The binder covered a patch of the Impact N-terminal domain-containing protein from Actinomycetes where several strands lay beside a helix. Leucines gave this surface an oily portion, bordered by polar side chains and a loop bearing two arginines.

Target sequence: MTLEEYTTIAAAVTGETEISRSRFLCLLSPVPDEAGARERIAQARALHPRARHHCTAFVIGPGGGLERSNDDGEPSGTAGAPMLEALRSAGVSDVVAVVVRYFGGVLLGTGGLTRAYRGAVTDALALAAPVVRRRLLTFDVRTGYAQAAVVQAEARRRDWPVEAGYGAEVDLRIAVASQDVAALQACVERATTGASTAEPSGGTWISRAGDRRGPWPP

Starting minibinder, 66 residues: DPWAILGVNEAEFTPAERAEFARLKAEYYRLLALGGDLDDDDLNRQVFNVTKQLYRFARRVPRRLQ

Predicted structure:
Amino acid sequence: MTLEEYTTIAAAVTGETEISRSRFLCLLSPVPDEAGARERIAQARALHPRARHHCTAFVIGPGGGLERSNDDGEPSGTAGAPMLEALRSAGVSDVVAVVVRYFGGVLLGTGGLTRAYRGAVTDALALAAPVVRRRLLTFDVRTGYAQAAVVQAEARRRDWPVEAGYGAEVDLRIAVASQDVAALQACVERATTGASTAEPSGGTWISRAGDRRGPWPP
Amino acid sequence: DPWAILGVNEAEFTPAERAEFARLKAEYYRLLALGGDLDDDDLNRQVFNVTKQLYRFARRVPRRLQ
Repeated sequence: MTLEEYTTIAAAVTGETEISRSRFLCLLSPVPDEAGARERIAQARALHPRARHHCTAFVIGPGGGLERSNDDGEPSGTAGAPMLEALRSAGVSDVVAVVVRYFGGVLLGTGGLTRAYRGAVTDALALAAPVVRRRLLTFDVRTGYAQAAVVQAEARRRDWPVEAGYGAEVDLRIAVASQDVAALQACVERATTGASTAEPSGGTWISRAGDRRGPWPP
Repeated sequence: DPWAILGVNEAEFTPAERAEFARLKAEYYRLLALGGDLDDDDLNRQVFNVTKQLYRFARRVPRRLQ
């Protein structure tokens, strides 16, 4: 993952695994931030009142800068850490995993629990659809109708997302990859005969289907 | 609604799907109402099986890329 590109999942997925009669249910969900992750954890708790442990891991942010895990009363290091490892190995961010276990009469050792919790998350990831998010830089242009039409035509040709507001003048917001900034500025300069420039206004994220190859579990 | 966590949109269900989802939820809550020891293997197995059916039901809803 990078600060300009990272992988998440398209939608929540659920998985179930049985190991030595113990039964594991995994919820894997995309979340926009830590508050969203904690909301999903609270919802999973409410849904599984008969589970003694609601074990969790999440990764947040384009660089994966915020990571958390919780064993929630399982032996230390046997649930949250292996779950977080599974998320790291898949290279995903903006994702929360919650795994609950229903005891089946056969005790698992710490090694068994570690493998089961990691496996519950990797199995759920295999069901998930990856989404690659890419950062674009946004620029604002205010210009006349004829000049805006020229800029919009170029944006269509180059597949630059554009939003327009129409009033006395046209307000355009155009999103481009960093390598296209010079081309956008040149287009605006030509269309306005130098009267306007594209003003930086921040960034946005676009999404596209990810590739299941590479670090994504099989 | 705790079932929203499954990511389903019940408005997109057919009448038959909506009825089956409601039946599974009712069975889930019936089992919870029985109560009992959290180590009761028979009850835990029944809760797991009905929850598994609900989770599998949720996977049938088309996923969307944004």

All structures here were computed, and each outcome reflects a prediction about the interface rather than a measured affinity.

At the start, the binder's first helix lay against target Leu27 and Leu47, the loop after its second helix met target Arg50 and Arg52, and its third helix crossed the strands. Each trial altered the working design, the best variant up to that point. Changed residues always belong to the binder, and the partners they touch to the target.

Trial 1 changed tyrosine 28 to asparagine and arginine 56 to lysine. Tyr28 had rested on Leu47 and hydrogen-bonded to its backbone, while Arg56 had formed a salt bridge with Glu16. What followed for predicted binding was no net effect. Neither replacement held a steady contact, but binder Phe48 gained packing with target Tyr102, and binder Thr51 and Tyr55 with target His48, perhaps offsetting the losses.

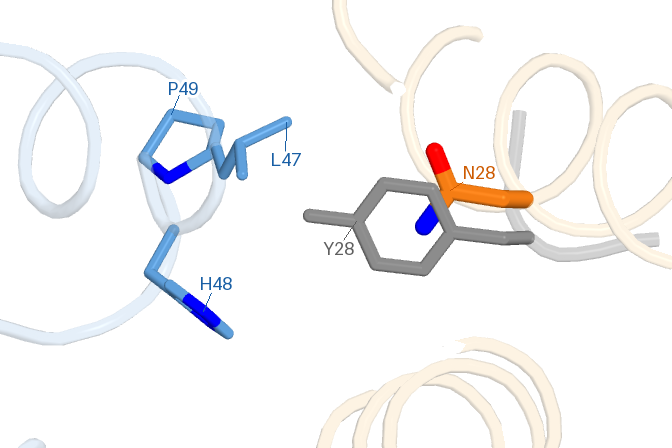
Tyrosine 28 (gray) to asparagine (orange), with target Leu47, His48 and Pro49 in blue. These views use one predicted model apiece and draw its polar contacts as dashes; some don't hold up in repeat predictions, and the text doesn't count them.

Trial 2 changed aspartate 39 to glutamate and arginine 64 to lysine. Asp39 had paired with Arg52, and Arg64 had no regular partner. Were the binder to take on both, the expected result would be about the same binding. Glu39 kept the salt bridge and reached Phe103, while Lys64 stayed free. Preserving both charges probably made these mild substitutions.

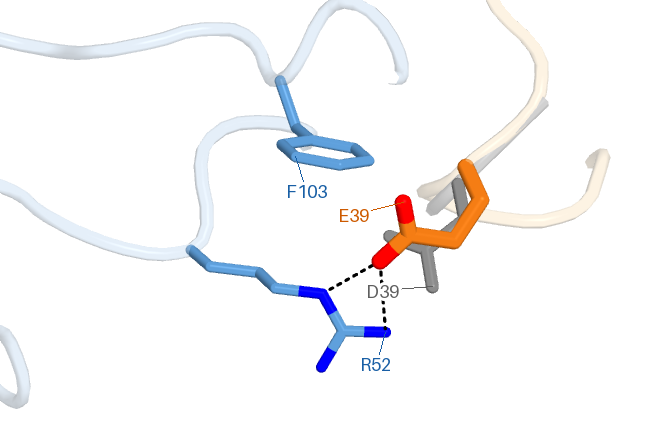
Aspartate 39 to glutamate, beside target Arg52 and Phe103.

Trial 3 changed aspartate 37 to glutamate, at a loop position whose backbone hydrogen-bonded to Arg50. When this was introduced, modelled binding was left essentially unchanged. The bond survived, presumably because it did not involve the side chain, although binder Asp39 lost its salt bridge to target Arg52. The starting sequence remained the working design.

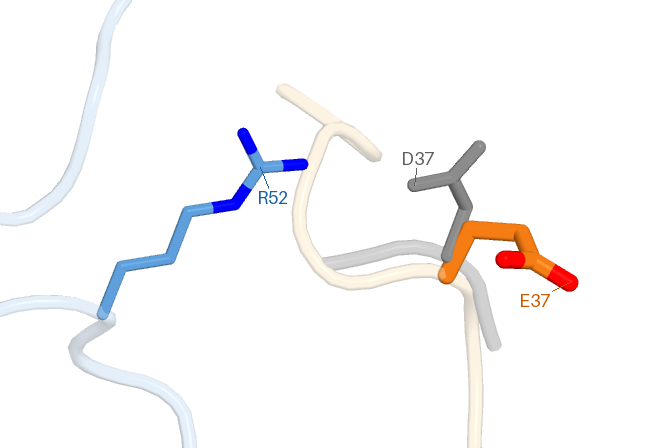
Aspartate 37 to glutamate, near target Arg52.

Trial 4 changed arginine 59 to asparagine in the third helix. Arg59 had bonded to the Thr14 backbone, paired with Glu16 and leaned on Leu127. With this change, predicted binding went up, and the variant became the working design. Asn59 gave up Glu16 and Leu127 but hydrogen-bonded to both the backbone and side chain of Thr14. A short amide may have suited this nearby strand better than a long, flexible arginine.

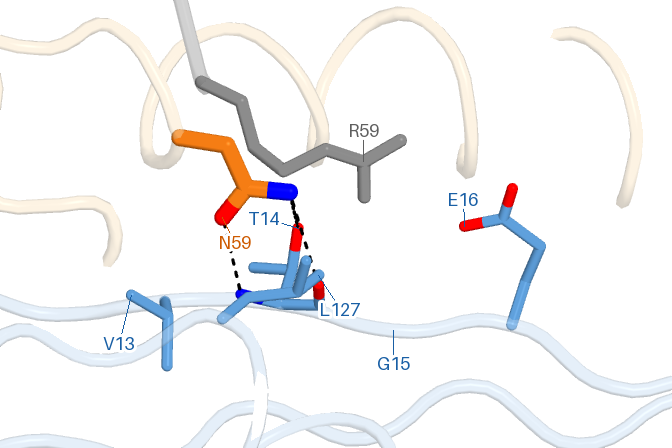
Arginine 59 to asparagine, with target Thr14, Glu16 and Leu127.

Trial 5 changed asparagine 44 to tyrosine. Early in the third helix, Asn44 had hydrogen-bonded to Arg50 and nestled against Tyr102. The predicted consequence was a severe impairment of binding. The binder could not be placed reliably, so its new contacts were unknown. The ring may have been too bulky to serve where a small polar group had fitted.

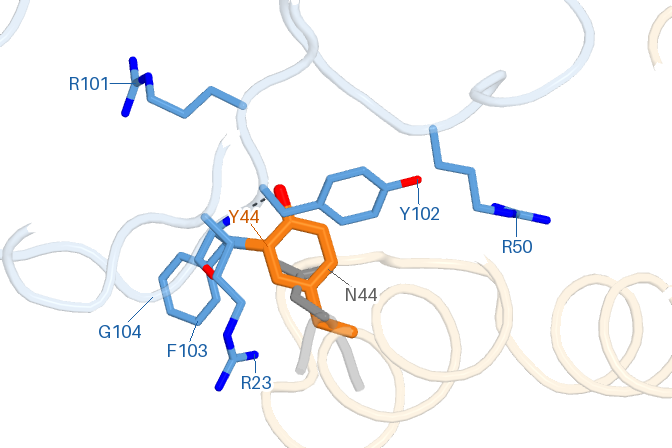
Asparagine 44 to tyrosine, with target Arg23, Arg50 and Tyr102.

Trial 6 changed asparagine 44 to glutamate and tyrosine 55 to methionine. Asn44 had engaged Arg50 and Tyr102, while Tyr55 had touched Leu25 and hydrogen-bonded to Thr14 and His48. Were the binder to adopt this pair, a large loss of binding would be expected. Its position on the target was again uncertain. Losing Asn44 was a plausible cause, given the previous trial, but the methionine's share could not be separated.

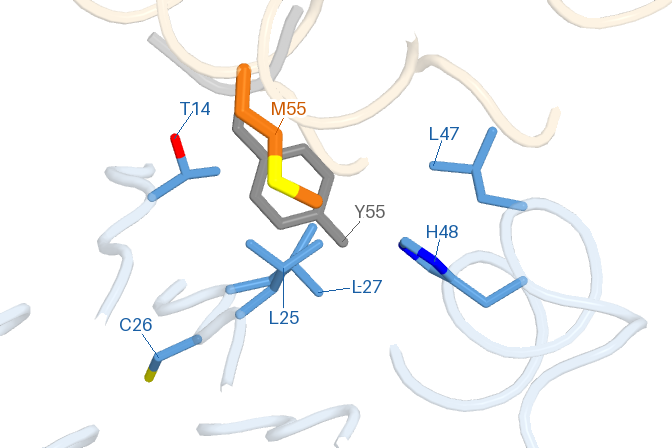
Tyrosine 55 to methionine, with target Thr14, Leu25 and His48.

Trial 7 changed aspartate 40 to tryptophan, at a loop position that had only grazed Arg50. When it entered the working design, computed binding was greatly weakened. Trp40 lay against Arg50, but that target arginine lost its hydrogen bonds to the backbone of binder Gly36 and Asp37, along with its packing against binder Leu38. The large ring seemed to have gained its contact by disrupting the loop's hold.

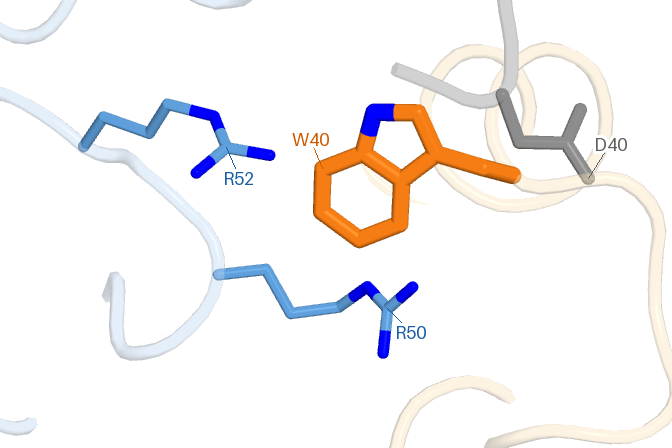
Aspartate 40 to tryptophan, beside target Arg50 and Arg52.

Trial 8 changed leucine 6 to histidine in the first helix, where Leu6 had brushed Ala12 and Thr14. With histidine in place, predicted binding went down. His6 settled against Leu27 and Leu47, while binder Ile5 left target Leu27 and Ala44, and binder Tyr55 lost its backbone bond to target Thr14. A polar ring was probably a poor substitute for isoleucine on this oily patch.

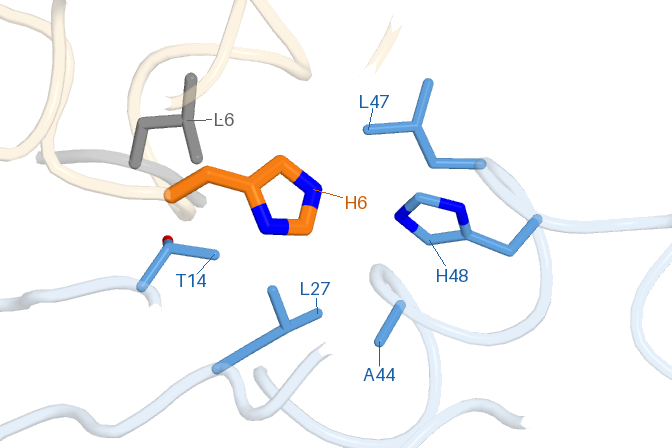
Leucine 6 to histidine, among target Thr14, Leu27, Ala44 and Leu47.

Trial 9 changed leucine 6 to lysine and phenylalanine 48 to tyrosine. Leu6 had made only glancing contact, whereas Phe48 had lain across Glu16, Arg23 and Leu25. What followed was impaired binding in the prediction. Lys6 found no lasting partner, and Tyr48 touched Arg23, Leu25 and Tyr102. Binder Ile5 again left target Leu27 and Ala44, and binder Thr51 left target Leu25. These losses may have outweighed a new salt bridge from binder Lys52 to target Glu16.

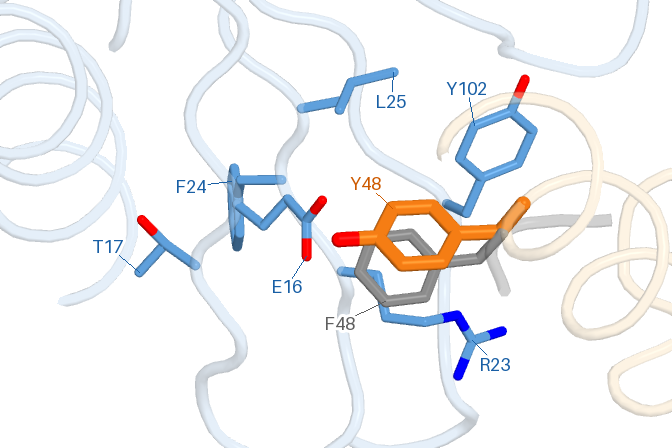
Phenylalanine 48 to tyrosine, with target Glu16, Arg23, Leu25 and Tyr102.

Trial 10 changed leucine 38 to tryptophan and asparagine 44 to tyrosine. Leu38 had pressed against Arg50 and Arg52, and Asn44 had met Arg50 and Tyr102. A binder taking on both would be expected to bind far more weakly. Trp38 retained only Arg50, while Tyr44 touched Tyr102 and bonded to the Phe103 backbone instead of Arg50. Binder Leu32 and Asp37 also lost target Arg50, suggesting once more that its surroundings tolerated added bulk poorly.

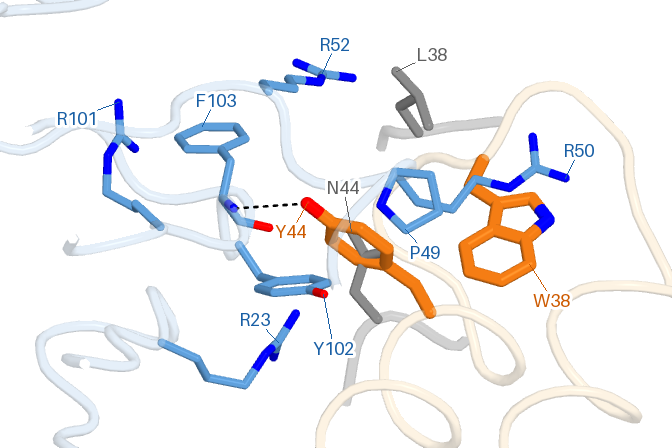
Leucine 38 to tryptophan and asparagine 44 to tyrosine, with target Arg50, Arg52, Tyr102 and Phe103.

Trial 11 changed aspartate 37 to proline and asparagine 59 to tyrosine. The old residues had hydrogen-bonded to Arg50 and Thr14, respectively. When the pair was introduced, modelled binding was weakened. Pro37 preserved the backbone bond, whereas Tyr59 spread over Ala12, Val13 and Thr14 without hydrogen bonding. That trade may have been costly, though binder Ile5 also lost packing and binder Asp39 its salt bridge.

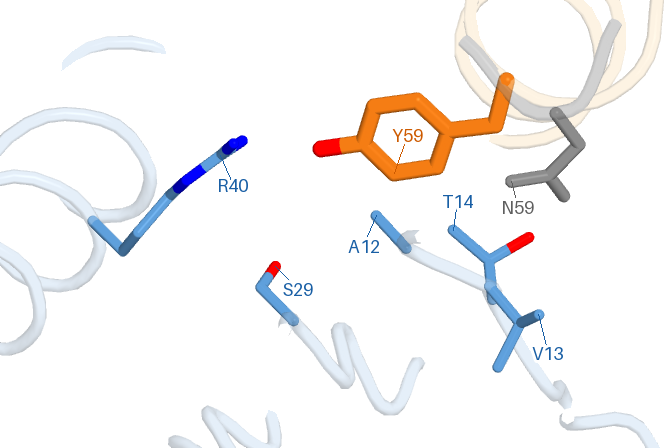
Asparagine 59 to tyrosine near target Ala12, Val13 and Thr14, with the old binder overlaid on the new pose.

Trial 12 changed phenylalanine 48 to tyrosine and alanine 58 to asparagine. Phe48 had covered Glu16, Arg23 and Leu25, and Ala58 had skimmed Ala12 and Thr14. With both made, predicted binding fell. Tyr48 again exchanged Glu16 for Tyr102, Asn58 scarcely reached Ala12, and binder Ile5 slipped off target Leu27 and Ala44. The added hydroxyl might have shifted the binder, but Tyr48 was never tested alone.

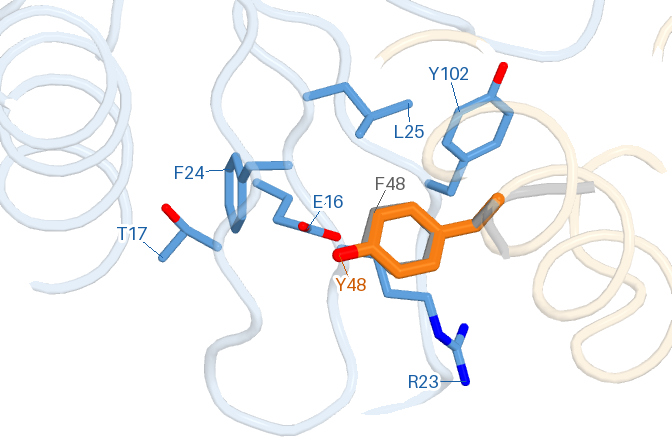
Phenylalanine 48 to tyrosine, shown against target Glu16, Arg23, Leu25 and Tyr102.

Trial 13 changed leucine 32 to alanine and asparagine 59 to threonine. Leu32, in the second helix, had rested on Pro49 and Arg50, and Asn59 had bonded to Thr14. The computed effect on binding was a large impairment. Ala32 made no steady contact, Thr59 touched only Ala12, and target Arg50 switched a hydrogen bond from binder Gly36 to Gly35. Loosening two separate parts of the interface probably explained the drop. The trial 4 variant remained the working design.

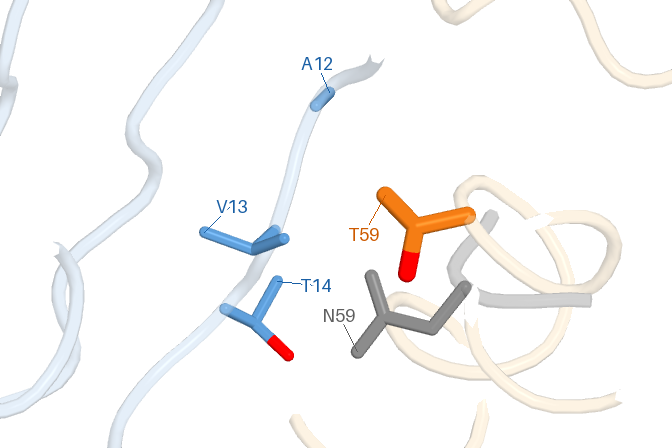
Asparagine 59 to threonine near target Ala12, Val13 and Thr14, with the old binder superimposed on the new pose.

Trial 14 changed tyrosine 55 to histidine and glutamine 66 to alanine. Tyr55 had contacted Thr14, Leu25 and His48, while the terminal Gln66 had no settled partner. Were the binder to take on both, the predicted result would be improved binding, so they were carried forward. His55 hydrogen-bonded to Thr14. Ala66 tucked against Ala10 and Pro30, bonding backbone to backbone with Ala10, and binder Arg63 gained a bond to the target's Ala12 backbone. The compact ring, the anchored tail or both could have been responsible.

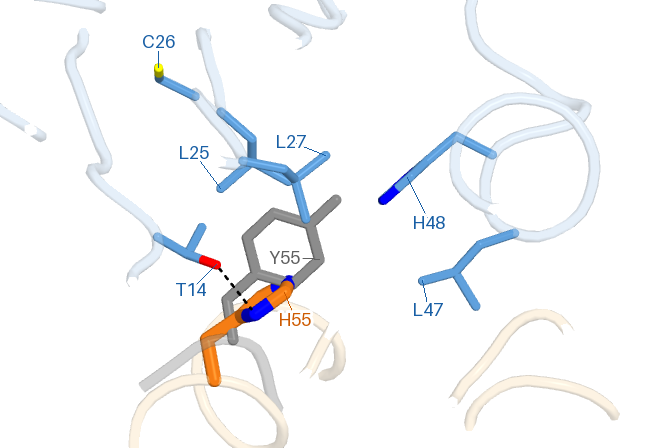
Tyrosine 55 to histidine, with target Thr14, Leu25, Leu27 and His48.

Trial 15 changed tryptophan 3 to phenylalanine and tyrosine 28 to isoleucine. Both old rings had touched Leu47, with Tyr28 also bonding to its backbone. When these entered the working design, predicted binding improved, and both were kept. Phe3 stayed on Leu47, while Ile28 had no consistent target contact. Binder Leu54 now reached target Leu47, binder His55 bonded to target His48, and binder Arg45 no longer sat near the like-charged target Arg23. Smaller side chains may have let the helices settle more comfortably, though neither change was isolated.

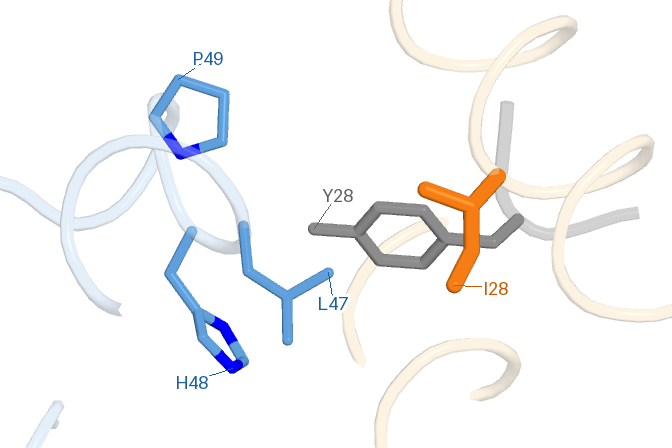
Tyrosine 28 to isoleucine, beside target Leu47, His48 and Pro49.

This variant was the best overall, with predicted binding far better than the start's. It carried Phe3, Ile28, His55, Asn59 and Ala66, and its interface was modelled with confidence.

Final sequence: DPFAILGVNEAEFTPAERAEFARLKAEIYRLLALGGDLDDDDLNRQVFNVTKQLHRFANRVPRRLA

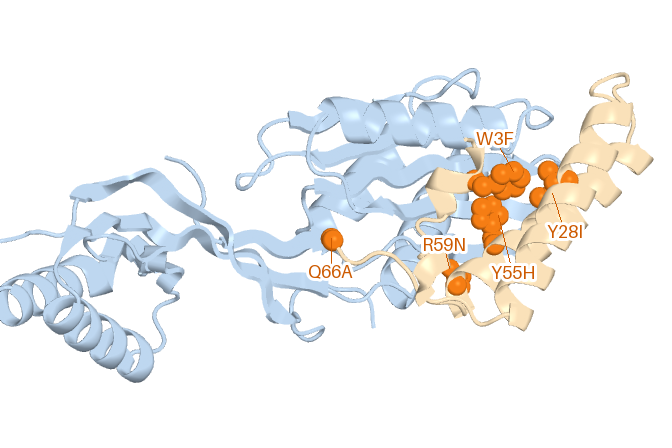
The whole final complex, with the target pale blue, the binder pale orange and side chains that differ from the start as orange spheres.

The predictions favored a binder that cradled target Arg50, using leucines at binder positions 32, 38 and 43, the loop backbone at 36 and 37, and asparagine at 44, with an acidic residue at 39 facing target Arg52. They also favored nonpolar cover for the target's leucines: binder Pro2, Phe3 and Leu54 on Leu47, binder Ile5 on Leu27, and binder Phe48 on Leu25. Along the strands, the preferred design offered target Thr14 compact hydrogen-bonding partners in His55 and Asn59, paired its Arg56 with target Glu16, and ended in a small residue against target Ala10 and Pro30.

The predictions argued against replacing binder Asn44, crowding target Arg50 with large rings, or putting polar residues at binder position 6, where they accompanied lost Ile5 packing. Tyrosine at 48, alanine at 32, and tyrosine or threonine at 59 were also disfavored, though only in combination with other changes.